# Fitting an antibody to a mixed-charge surface

How do you grip a surface where acidic and basic side chains sit right beside greasy ones? Burying a charge costs energy unless it finds a partner, while hydrophobic patches need a close-fitting cover. An antibody Fv faces both demands on the UPF0235 protein DCR71_04990 from Dehalococcoidia. Nothing here is measured in a lab: the structures and the effect of every change are computed predictions.

The target sequence: MPLDLQNTDESHAKIAVQITPSASKNEVIGMQNDVLRIKISAPPVKGKANKELIDYLSHLLGISKDRLDIIKGHTSKNKLISIEGLSKISVLEKILSDTTR

The starting antibody: VH: QVQLQQSGPELVRPGVSVKISCKGSGHNFTLYWMHWVRQSHVKSLEWIGVIDPRDGDTNYNQRFKGKATMTVDKSSSTAYLELARLTSEDSAIYYCSRSGLHYRGALDYWGQGTTLTVSS VL: DIMLTQSPLSLPVSLGDQASISCRSSQGLLYYNGKTYLEWYLQKPGQSPKLLIYKASNRYSGVPDRFSGSGSGTDFILKISRVEAEDLGVYYCFQGYDDVDTFGGGTKLEIK

The two are predicted to dock like this:
């Protein structure tokens, strides 16, 4: 039995995110209404906040930036993020473990 | 080998709707994003939108909202494009195309195209 | 929407010539992950488009090495070092940077 058949969503996970740009530091605030709330230390101009968000998620998840994509909300504080090759549960566990203190 | 087989040509009158199909084979249909593109003599290639076959989530080109509806049937590995309130300006060749595993992957496999002719 | 402007619209050549096709974007295409999402497609008469170049400069599998893509920011070029009869058709650039993808208007490569 191929064990890879137990991963029902191997192409990508989708996470709804709300960012607060121009914060003093990058910080995961937590989940509210199935939306992951994140402070981003970059201003919301010329894609800087989006770049910083991708950099931050890459760091938190320990994956290459190539595996992260903003698939909705390019110009909005409310975004849908695609993460290649991870389950949604695994993504949320890794991100939220940093906020348990 | 990956294949995208589209439904046959359509000749219809203005004002009706049509539904074009795109059946995928040779790959895991639900892992790859499906795009729809049309080609007319006047406007050349226009991107209509993309659908995630896993959950039906879509992004549409704003110009096609209200005109186009994308759906999938996972059990038959088939994507659908429905076009409403047809006019002669909708006469075009309609393609389905697959991007790679990454959302922003290039369109690496294309269907053969479905010619839609809307005539009075 | 991001506009892609191709030039020339028609490029007459003799077989064996070098050809260059330009694509200019209305805004930069460097994505937040450091990649440039600009592709080139060839459509031969009566056929569906076929992928040639992805991420500005990478040849797709099976594409001859006489094809090369270059450029960054807003200005991109497709070069064909020695045109062959099988290269004739219409070339399109394509961007996948934002929520709405767009194509260039096309460049027809044809015999003089």
């Amino acid at each position: 039995m191929p064990l890879d058949l137990q991963n029902t969503d191997e192409s990508h996970a989708k996470i709804a995110v709300q960012i607060t740009p121009s914060a003093s530091k990058n910080e995961v605030i937590g989940m509210q209404n199935d939306v992951l709330r994140i402070k981003i230390s970059a201003p919301p101009v010329k894609g800087k906040a989006n770049k910083e968000l991708i950099d931050y998620l890459s760091h938190l998840l320990g994956i290459s930036k190539d595996r992260l994509d903003i698939i909705k909300g390019h110009t909005s504080k409310n975004k849908l993020i695609s993460i290649e090759g991870l389950s949604k549960i695994s993504v949320l566990e890794k991100i939220l473990s940093d906020t348990t203190r | 080998q990956v294949q995208l087989q589209q439904s046959g040509p359509e000749l219809v009158r203005p004002g009706v709707s049509v539904k074009i199909s795109c059946k995928g084979s040779g790959h895991n249909f639900t892992l790859y994003w499906m795009h729809w593109v049309r080609q007319s003599h006047v406007k050349s290639l226009e991107w209509i939108g993309v659908i995630d076959p896993r959950d039906g989530d879509t992004n549409y080109n704003q110009r096609f909202k209200g005109k186009a509806t994308m759906t999938v049937d996972k059990s038959s590995s088939t994507a659908y494009l429905e076009l409403a309130r047809l006019t002669s300006e909708d006469s075009a060749i309609y393609y389905c195309s697959r991007s790679g595993l990454h959302y922003r992957g290039a369109l690496d496999y294309w269907g053969q195209g479905t010619t839609l002719t809307v005539s009075s | 929407d991001i506009m892609l402007t191709q030039s020339p619209l028609s490029l007459p050549v003799s077989l064996g010539d070098q050809a260059s096709i330009s694509c200019r974007s209305s805004q930069g295409l460097l994505y937040y992950n450091g990649k440039t999402y600009l592709e080139w497609y060839l459509q031969k008469p009566g056929q569906s488009p076929k992928l040639l170049i992805y991420k500005a400069s990478n040849r797709y599998s099976g594409v001859p090495d006489r094809f090369s893509g270059s450029g960054s920011g807003t200005d991109f070029i497709l070069k064909i070092s020695r045109v062959e009869a099988e290269d004739l058709g219409v070339y399109y650039c394509f961007q996948g940077y934002d929520d709405v993808d767009t194509f260039g208007g096309g460049t027809k490569l044809e015999i003089k």

Antibody residues carry H: for the heavy chain or L: for the light chain and are numbered sequentially along each. Residues without a prefix belong to the target. Each step modifies the template, the best design so far.

## 1. H:Asp55 and H:Asp57

Both of these CDR-H2 aspartates form salt bridges with Lys14, and H:Asp57 also pairs with Lys72. How does binding shift, if at all, with leucine in place of H:Asp55 and lysine in place of H:Asp57?

Predicted binding shifts sharply downward, and no reliable pose emerges. Removing two acids and adding a positive charge beside two lysines probably turns attraction into repulsion.

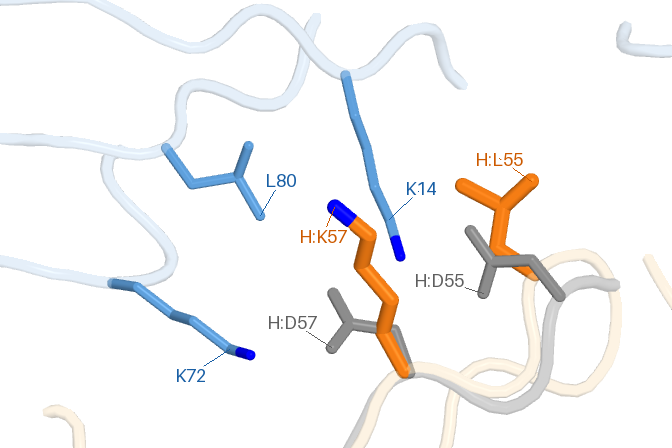
Leucine at H:55 and lysine at H:57, overlaid on the template's pose near Lys14, Lys72 and Leu80, with old side chains gray, new ones orange and target residues blue. Throughout, dashed lines are the polar contacts of just the one model drawn; the description keeps to bonds found in a majority of the models.

## 2. H:His102 and L:Tyr97

In CDR-H3, H:His102 rests against Asp69 and hydrogen-bonds to the Asp66 backbone. In CDR-L3, L:Tyr97 leans on His74. Does threonine in place of H:His102, with histidine in place of L:Tyr97, leave binding better or worse?

Worse, by prediction. H:Thr102 hydrogen-bonds to Asp69, but L:His97 only grazes His74. The smaller side chains may give up more packing than the new bond repays.

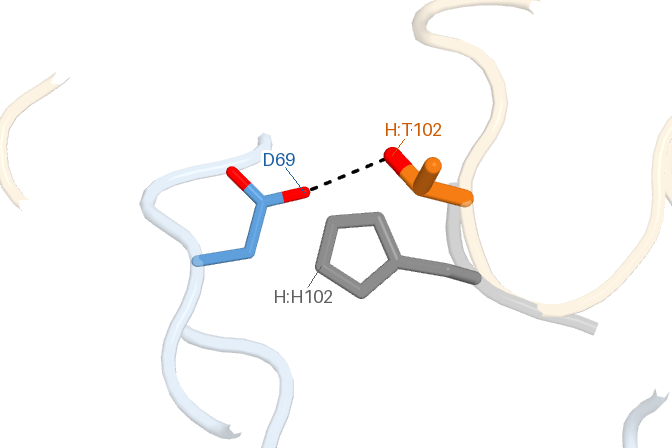
Threonine in place of H:His102 beside Asp69, with the template overlaid on the new pose.

## 3. H:Leu31, H:Asp52 and H:Arg54

H:Leu31 in CDR-H1 brushes Glu10. In CDR-H2, H:Asp52 pairs with Lys14 and H:Arg54 hydrogen-bonds to His12. Would you expect methionine, tryptophan and lysine in their respective places to loosen the hold?

Yes, the modelled hold loosens greatly, leaving no trustworthy pose. A bulky ring replacing a charge partner of Lys14 is a plausible cause, though any of the three could contribute.

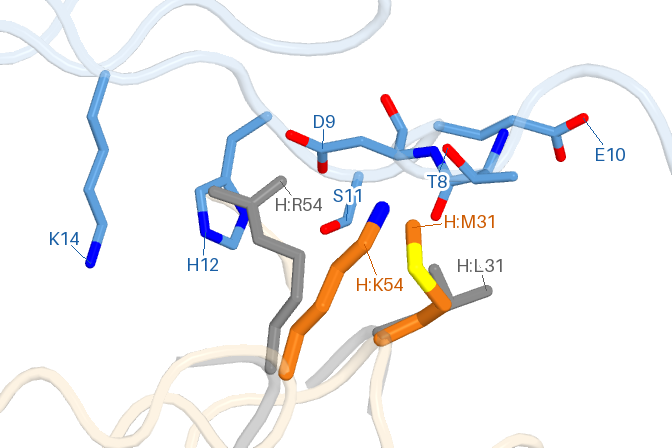
Lysine at H:54 and methionine at H:31, overlaid on the template's pose near Glu10, His12 and Lys14.

## 4. H:Asp52 and L:Asp99

H:Asp52 bridges to Lys14, while L:Asp99 in CDR-L3 skims the stretch from Ile71 to His74. Is binding up, down or flat with isoleucine in place of H:Asp52 and leucine in place of L:Asp99?

Far down in the prediction, with no settled pose. Both changes put hydrocarbon where an acid lay near a lysine, which likely spoils the charge match.

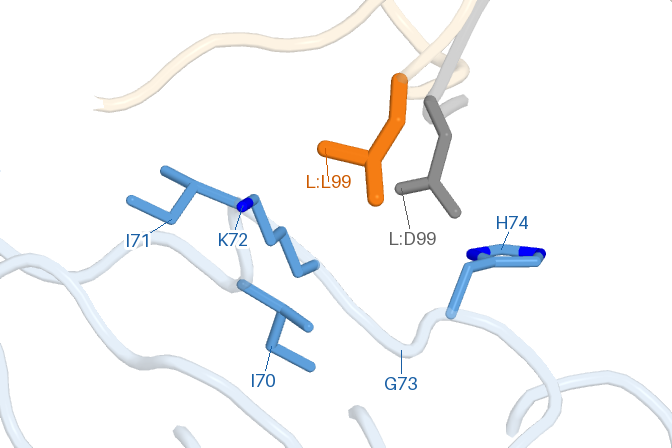
Leucine in place of L:Asp99, overlaid on the template's pose beside Ile70 through His74.

## 5. L:Tyr31 and L:Tyr32

In CDR-L1, L:Tyr31 touches Asp69 and hydrogen-bonds to the Ile70 backbone. L:Tyr32 nestles among Gly47, Asn50, Lys51, Ile54, Ile70 and His74, bonding to Asn50 and His74. Is the antibody improved by glutamate in place of L:Tyr31 and tryptophan in place of L:Tyr32?

It appears not, as computed binding is much weaker. L:Glu31 bonds to His74 instead of Ile70, and L:Trp32 keeps only Asn50, Lys51 and Ile54. The heavy chain also loses bonds to the Ile70 and Ile71 backbone. Tryptophan may fit this niche poorly, and Asp69 may repel the glutamate.

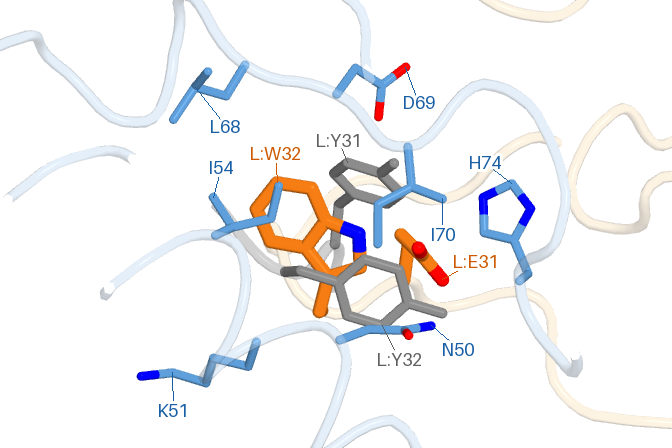
Glutamate at L:31 and tryptophan at L:32 with Asn50, Lys51, Ile54, Asp69 and His74.

## 6. H:Trp33 and H:Arg104

H:Trp33 in CDR-H1 covers Ile71. H:Arg104 in CDR-H3 makes a salt bridge to Asp69 and a hydrogen bond to the Ile70 backbone. Is the effect of leucine in place of H:Trp33 and glycine in place of H:Arg104 positive, negative or null?

Strongly negative for predicted affinity, and the antibody cannot be placed with confidence. Glycine has no side chain to replace either arginine interaction, and leucine probably covers Ile71 less well.

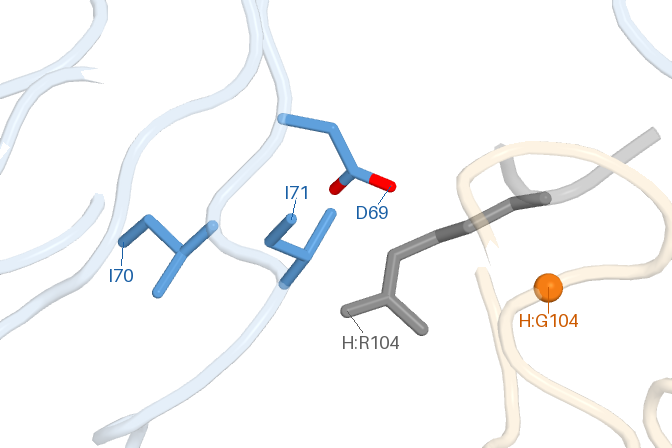
Glycine in place of H:Arg104 near Asp69, Ile70 and Ile71.

## 7. H:Arg104 and L:Tyr32

H:Arg104 holds Asp69, and L:Tyr32 fills the niche beside Ile54 and Ile70. Which way does binding shift with glutamine in place of the arginine and aspartate in place of the tyrosine?

It is predicted to fall steeply, with no dependable pose. Presumably neutral glutamine is a weak partner for Asp69, and a short acid suits the partly hydrophobic niche badly.

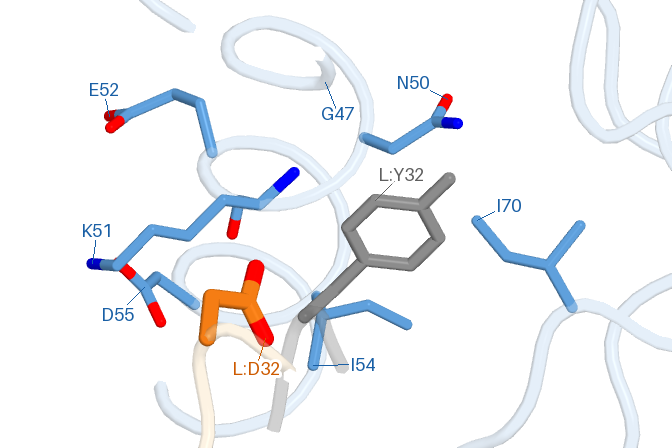
Aspartate in place of L:Tyr32, overlaid on the template's pose near Asn50, Lys51, Ile54 and Ile70.

## 8. H:Trp33 and H:Arg54

H:Trp33 lies on Ile71, and H:Arg54 bonds to both the ring and the backbone of His12. With glutamine in place of H:Trp33 and serine in place of H:Arg54, is binding better or worse than the template's?

The prediction is worse. Neither new residue keeps a consistent contact, and the pose moves, suggesting that these smaller polar side chains cannot span the gap.

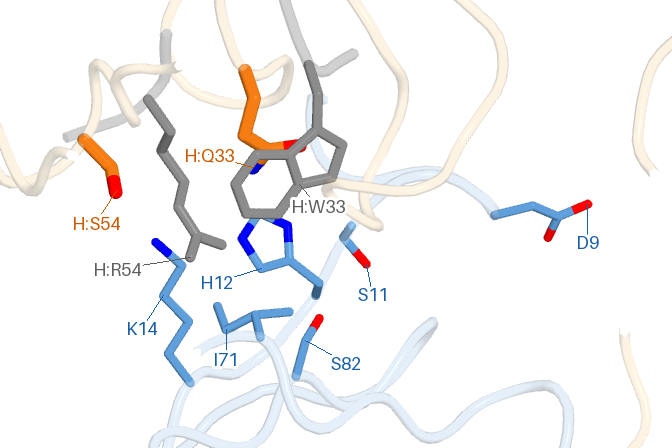
Glutamine at H:33 and serine at H:54 with His12, Lys14, Ile71 and Ser82.

## 9. H:Asp57 and H:Leu101

The template is still the starting antibody, where H:Asp57 pairs with Lys14 and Lys72 and H:Leu101 in CDR-H3 just reaches Glu84. Would tryptophan in place of each loosen the hold?

No, the predicted hold tightens greatly, and this becomes the template. H:Trp57 spreads over Lys14, Ile71 and Leu80, H:Trp101 settles against Glu84, and H:Asp55 gains a bond to His12. The added buried surface seems to outweigh the lost salt bridges and backbone bonds, perhaps because H:Asp52 and H:Asp55 remain to balance Lys14. Neither tryptophan can be credited alone.

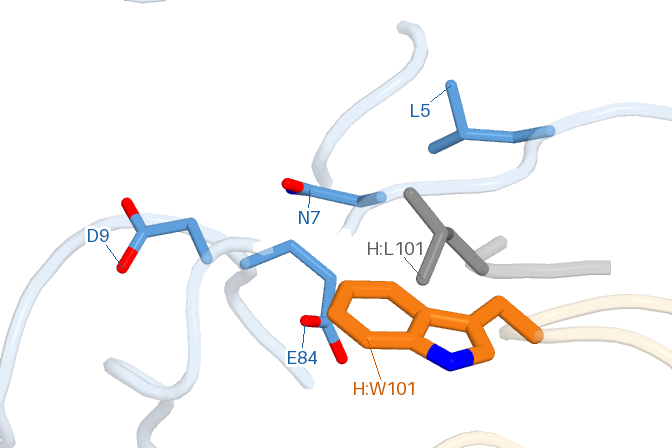
Tryptophan in place of H:Leu101 with Leu5, Asn7, Asp9 and Glu84.

## 10. H:Asp52 and H:His102

H:Asp52 now presses against Lys14 as well as pairing with it, while H:His102 only skims Arg67, Leu68 and Asp69. Does binding go up, go down or stay flat with leucine in place of H:Asp52 and serine in place of H:His102?

Computed binding goes far down, without a credible pose. Tryptophan, isoleucine and leucine at H:52 all accompany large losses, which points to the salt bridge, although none is tested alone.

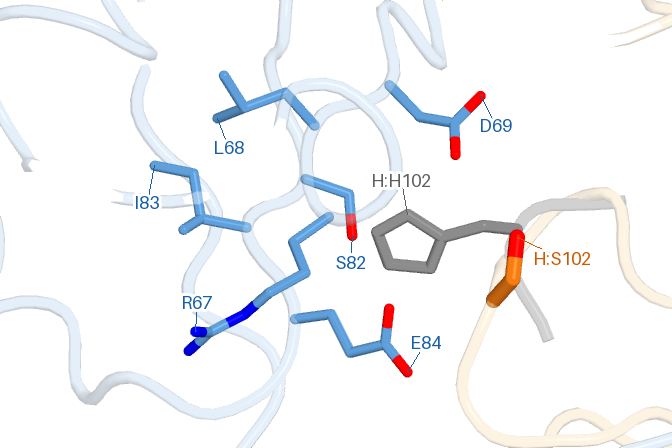
Serine in place of H:His102 near Arg67, Leu68, Asp69 and Glu84.

## 11. H:Tyr103 and L:Tyr37

H:Tyr103 in CDR-H3 grazes Leu3 and Asp4, and L:Tyr37 in CDR-L1 has no lasting contact. Do phenylalanine in place of H:Tyr103 and arginine in place of L:Tyr37 improve the antibody?

It appears so: predicted binding improves, and both changes enter the template. L:Arg37 forms a salt bridge with Asp69, while H:Phe103 finds no regular partner. The extra charge pair is the likelier explanation, though nearby contacts also rearrange.

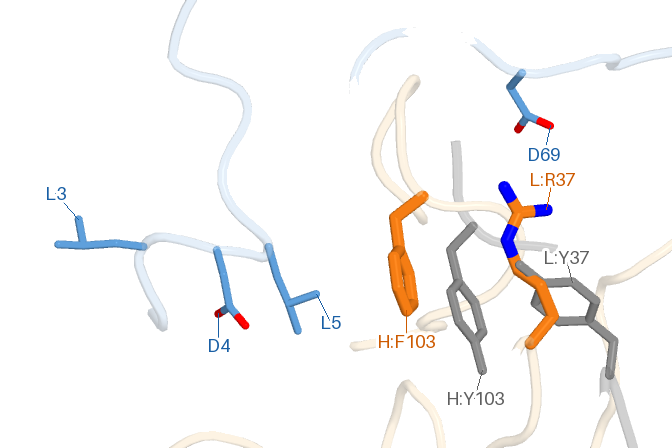
Phenylalanine at H:103 and arginine at L:37 with Leu3, Asp4, Leu5 and Asp69.

## 12. H:Arg98 and L:Tyr32

H:Arg98, at the base of CDR-H3, does not regularly meet the target, whereas L:Tyr32 still fills its niche and bonds to Asn50. Do tryptophan in place of H:Arg98 and valine in place of L:Tyr32 have a positive, negative or null effect?

The modelled effect is strongly negative. H:Trp98 gains no stable contact, and L:Val32 loses Gly47, Ile70, His74 and the hydrogen bond. Valine is probably too short, though the tryptophan could also disturb its own loop.

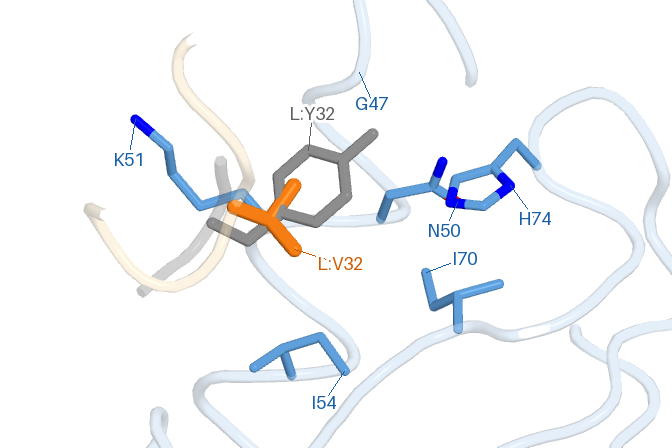
Valine in place of L:Tyr32 among Gly47, Asn50, Lys51, Ile54, Ile70 and His74.

## 13. H:His102, H:Phe103 and L:Tyr60

H:His102 now lies against Glu84, H:Phe103 has no firm contact, and L:Tyr60 in CDR-L2 brushes Pro2. How does binding shift with arginine in place of H:His102, tyrosine back in place of H:Phe103 and phenylalanine in place of L:Tyr60?

It shifts upward in the prediction, and all three are carried forward. H:Arg102 pairs with Glu84, hydrogen-bonds to Thr8 and lies along Gln6, Asn7 and Arg67. H:Tyr103 meets Leu5, and L:Phe60 covers Met1, Pro2 and Leu5. Together they seem to secure the target's N-terminal segment, with rings for its greasy residues and arginine for its polar ones.

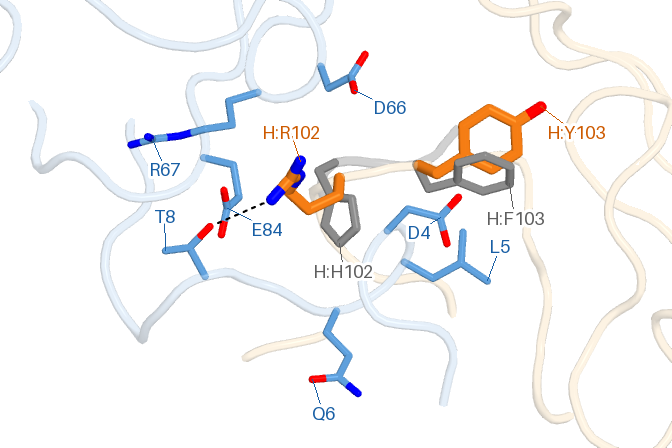
Arginine at H:102 and tyrosine at H:103 with Leu5, Gln6, Thr8, Arg67 and Glu84.

## 14. H:Gly100 and L:Tyr54

H:Gly100 in CDR-H3 lightly touches Asn7. The framework residue L:Tyr54 rests on Pro2, Asp4 and Leu5 and hydrogen-bonds to Asp4. Would you expect asparagine in place of H:Gly100 and phenylalanine in place of L:Tyr54 to loosen the hold?

Yes, the computed hold loosens. H:Asn100 reaches Leu5, but L:Phe54 disengages and H:Trp101 loses Glu10 and Ser11. The tyrosine hydroxyl may anchor its ring to Asp4, and replacing glycine may reshape CDR-H3.

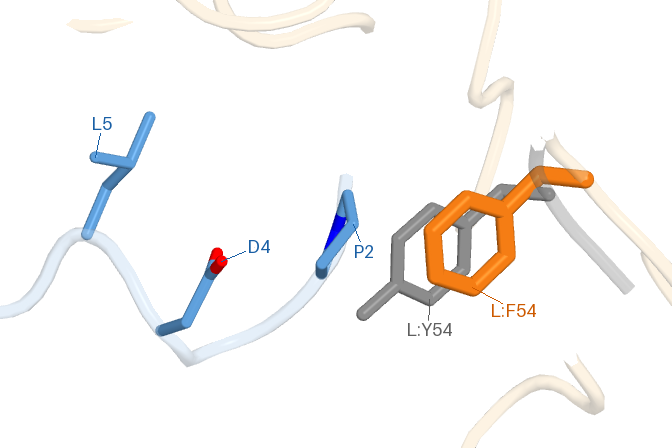
Phenylalanine in place of L:Tyr54 near Pro2, Asp4 and Leu5.

## 15. L:Tyr54 and L:Phe60

Between them, these rings cover Met1, Pro2, Asp4 and Leu5. Up, down or flat: where does binding go with glutamate in place of L:Tyr54 and methionine in place of L:Phe60?

Down, as modelled. Neither replacement stays in contact, and the pose shifts, bringing H:Arg54 near the like-charged Lys14. Asp4 probably repels the glutamate, and flexible methionine may be a poorer platform than a ring.

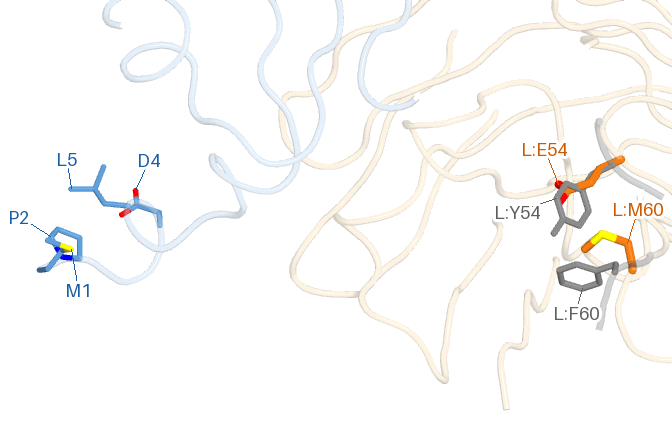
Glutamate at L:54 and methionine at L:60 with Met1, Pro2, Asp4 and Leu5.

## 16. H:Trp57, H:Trp101 and H:Arg102

H:Trp57 covers Lys14, Ile71 and Leu80. H:Trp101 spans Asn7, Glu10 through His12, and Glu84, which H:Arg102 also holds. Is the antibody improved by aspartate, serine and phenylalanine in their respective places?

It appears not, since predicted binding worsens greatly. H:Asp57 regains its bridge to Lys14, the H:Ser101 backbone bonds to Ser82, and H:Phe102 touches Leu5 and Glu84. These apparently cannot replace two broad rings and the Glu84 salt bridge.

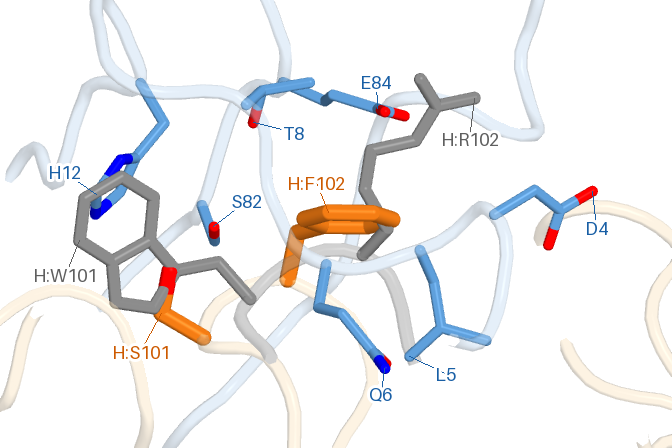
Serine at H:101 and phenylalanine at H:102 near Leu5, Ser82 and Glu84, with the template overlaid on the new pose.

## 17. H:Asn59 and H:Arg104

H:Asn59 in CDR-H2 hydrogen-bonds to Lys72, and H:Arg104 holds Asp69 and the Ile70 backbone. Is the effect of tryptophan in place of H:Asn59 and tyrosine in place of H:Arg104 positive, negative or null?

Very negative for expected affinity. Both rings lie against Lys72, and H:Tyr104 also bonds to it and touches Ile71, but the arginine's interactions are gone. Glycine, glutamine and tyrosine at H:104 all accompany large losses, suggesting that its charge matters, though each comes with another change.

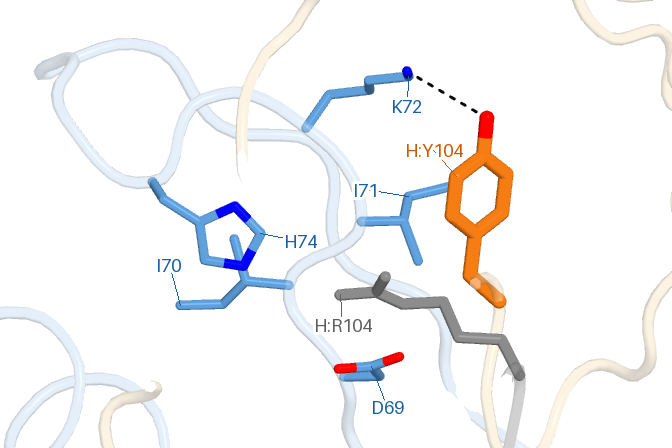
Tyrosine in place of H:Arg104 with Asp69, Ile70, Ile71, Lys72 and His74.

## What this target wants

The best design comes from step 13 and is predicted to bind far better than the start, with a confidently modelled interface. It carries H:Trp57, H:Trp101, H:Arg102, L:Arg37 and L:Phe60, while H:103 is back to its original tyrosine.

Its sequence: VH: QVQLQQSGPELVRPGVSVKISCKGSGHNFTLYWMHWVRQSHVKSLEWIGVIDPRDGWTNYNQRFKGKATMTVDKSSSTAYLELARLTSEDSAIYYCSRSGWRYRGALDYWGQGTTLTVSS VL: DIMLTQSPLSLPVSLGDQASISCRSSQGLLYYNGKTRLEWYLQKPGQSPKLLIYKASNRFSGVPDRFSGSGSGTDFILKISRVEAEDLGVYYCFQGYDDVDTFGGGTKLEIK

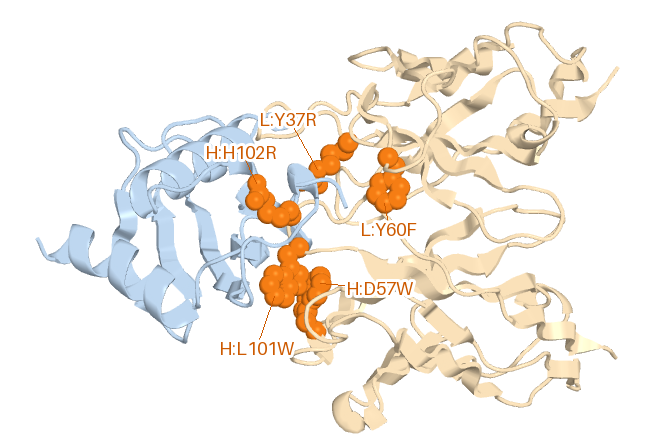
The final complex, with the target pale blue, the antibody pale orange and side chains that differ from the start as orange spheres.

Because the changes come in groups, each position's role is an inference. The predictions favor matched charges: aspartates at H:52 and H:55 for Lys14, arginines at H:104 and L:37 for Asp69, and arginine at H:102 for Glu84.

Around those pairs, they favor aromatic cover. Tryptophans at H:33 and H:57 shield the Ile71 patch, and another at H:101 lies between Glu84 and the loop around Glu10. Tyrosine at L:31 bonds to the Ile70 backbone, and tyrosine at L:32 fills the niche beside Asn50 and Ile54. L:Tyr54 and L:Phe60 support the N-terminus, with the tyrosine also bonding to Asp4.

The predictions disfavor hydrophobic residues at H:52, uncharged ones at H:104, acids in place of the light chain's contacting tyrosines, and either a larger or a smaller side chain at L:32. The one favorable trade of salt bridges for a ring, at H:57, comes where a hydrophobic patch is within reach and other acids still pair with Lys14.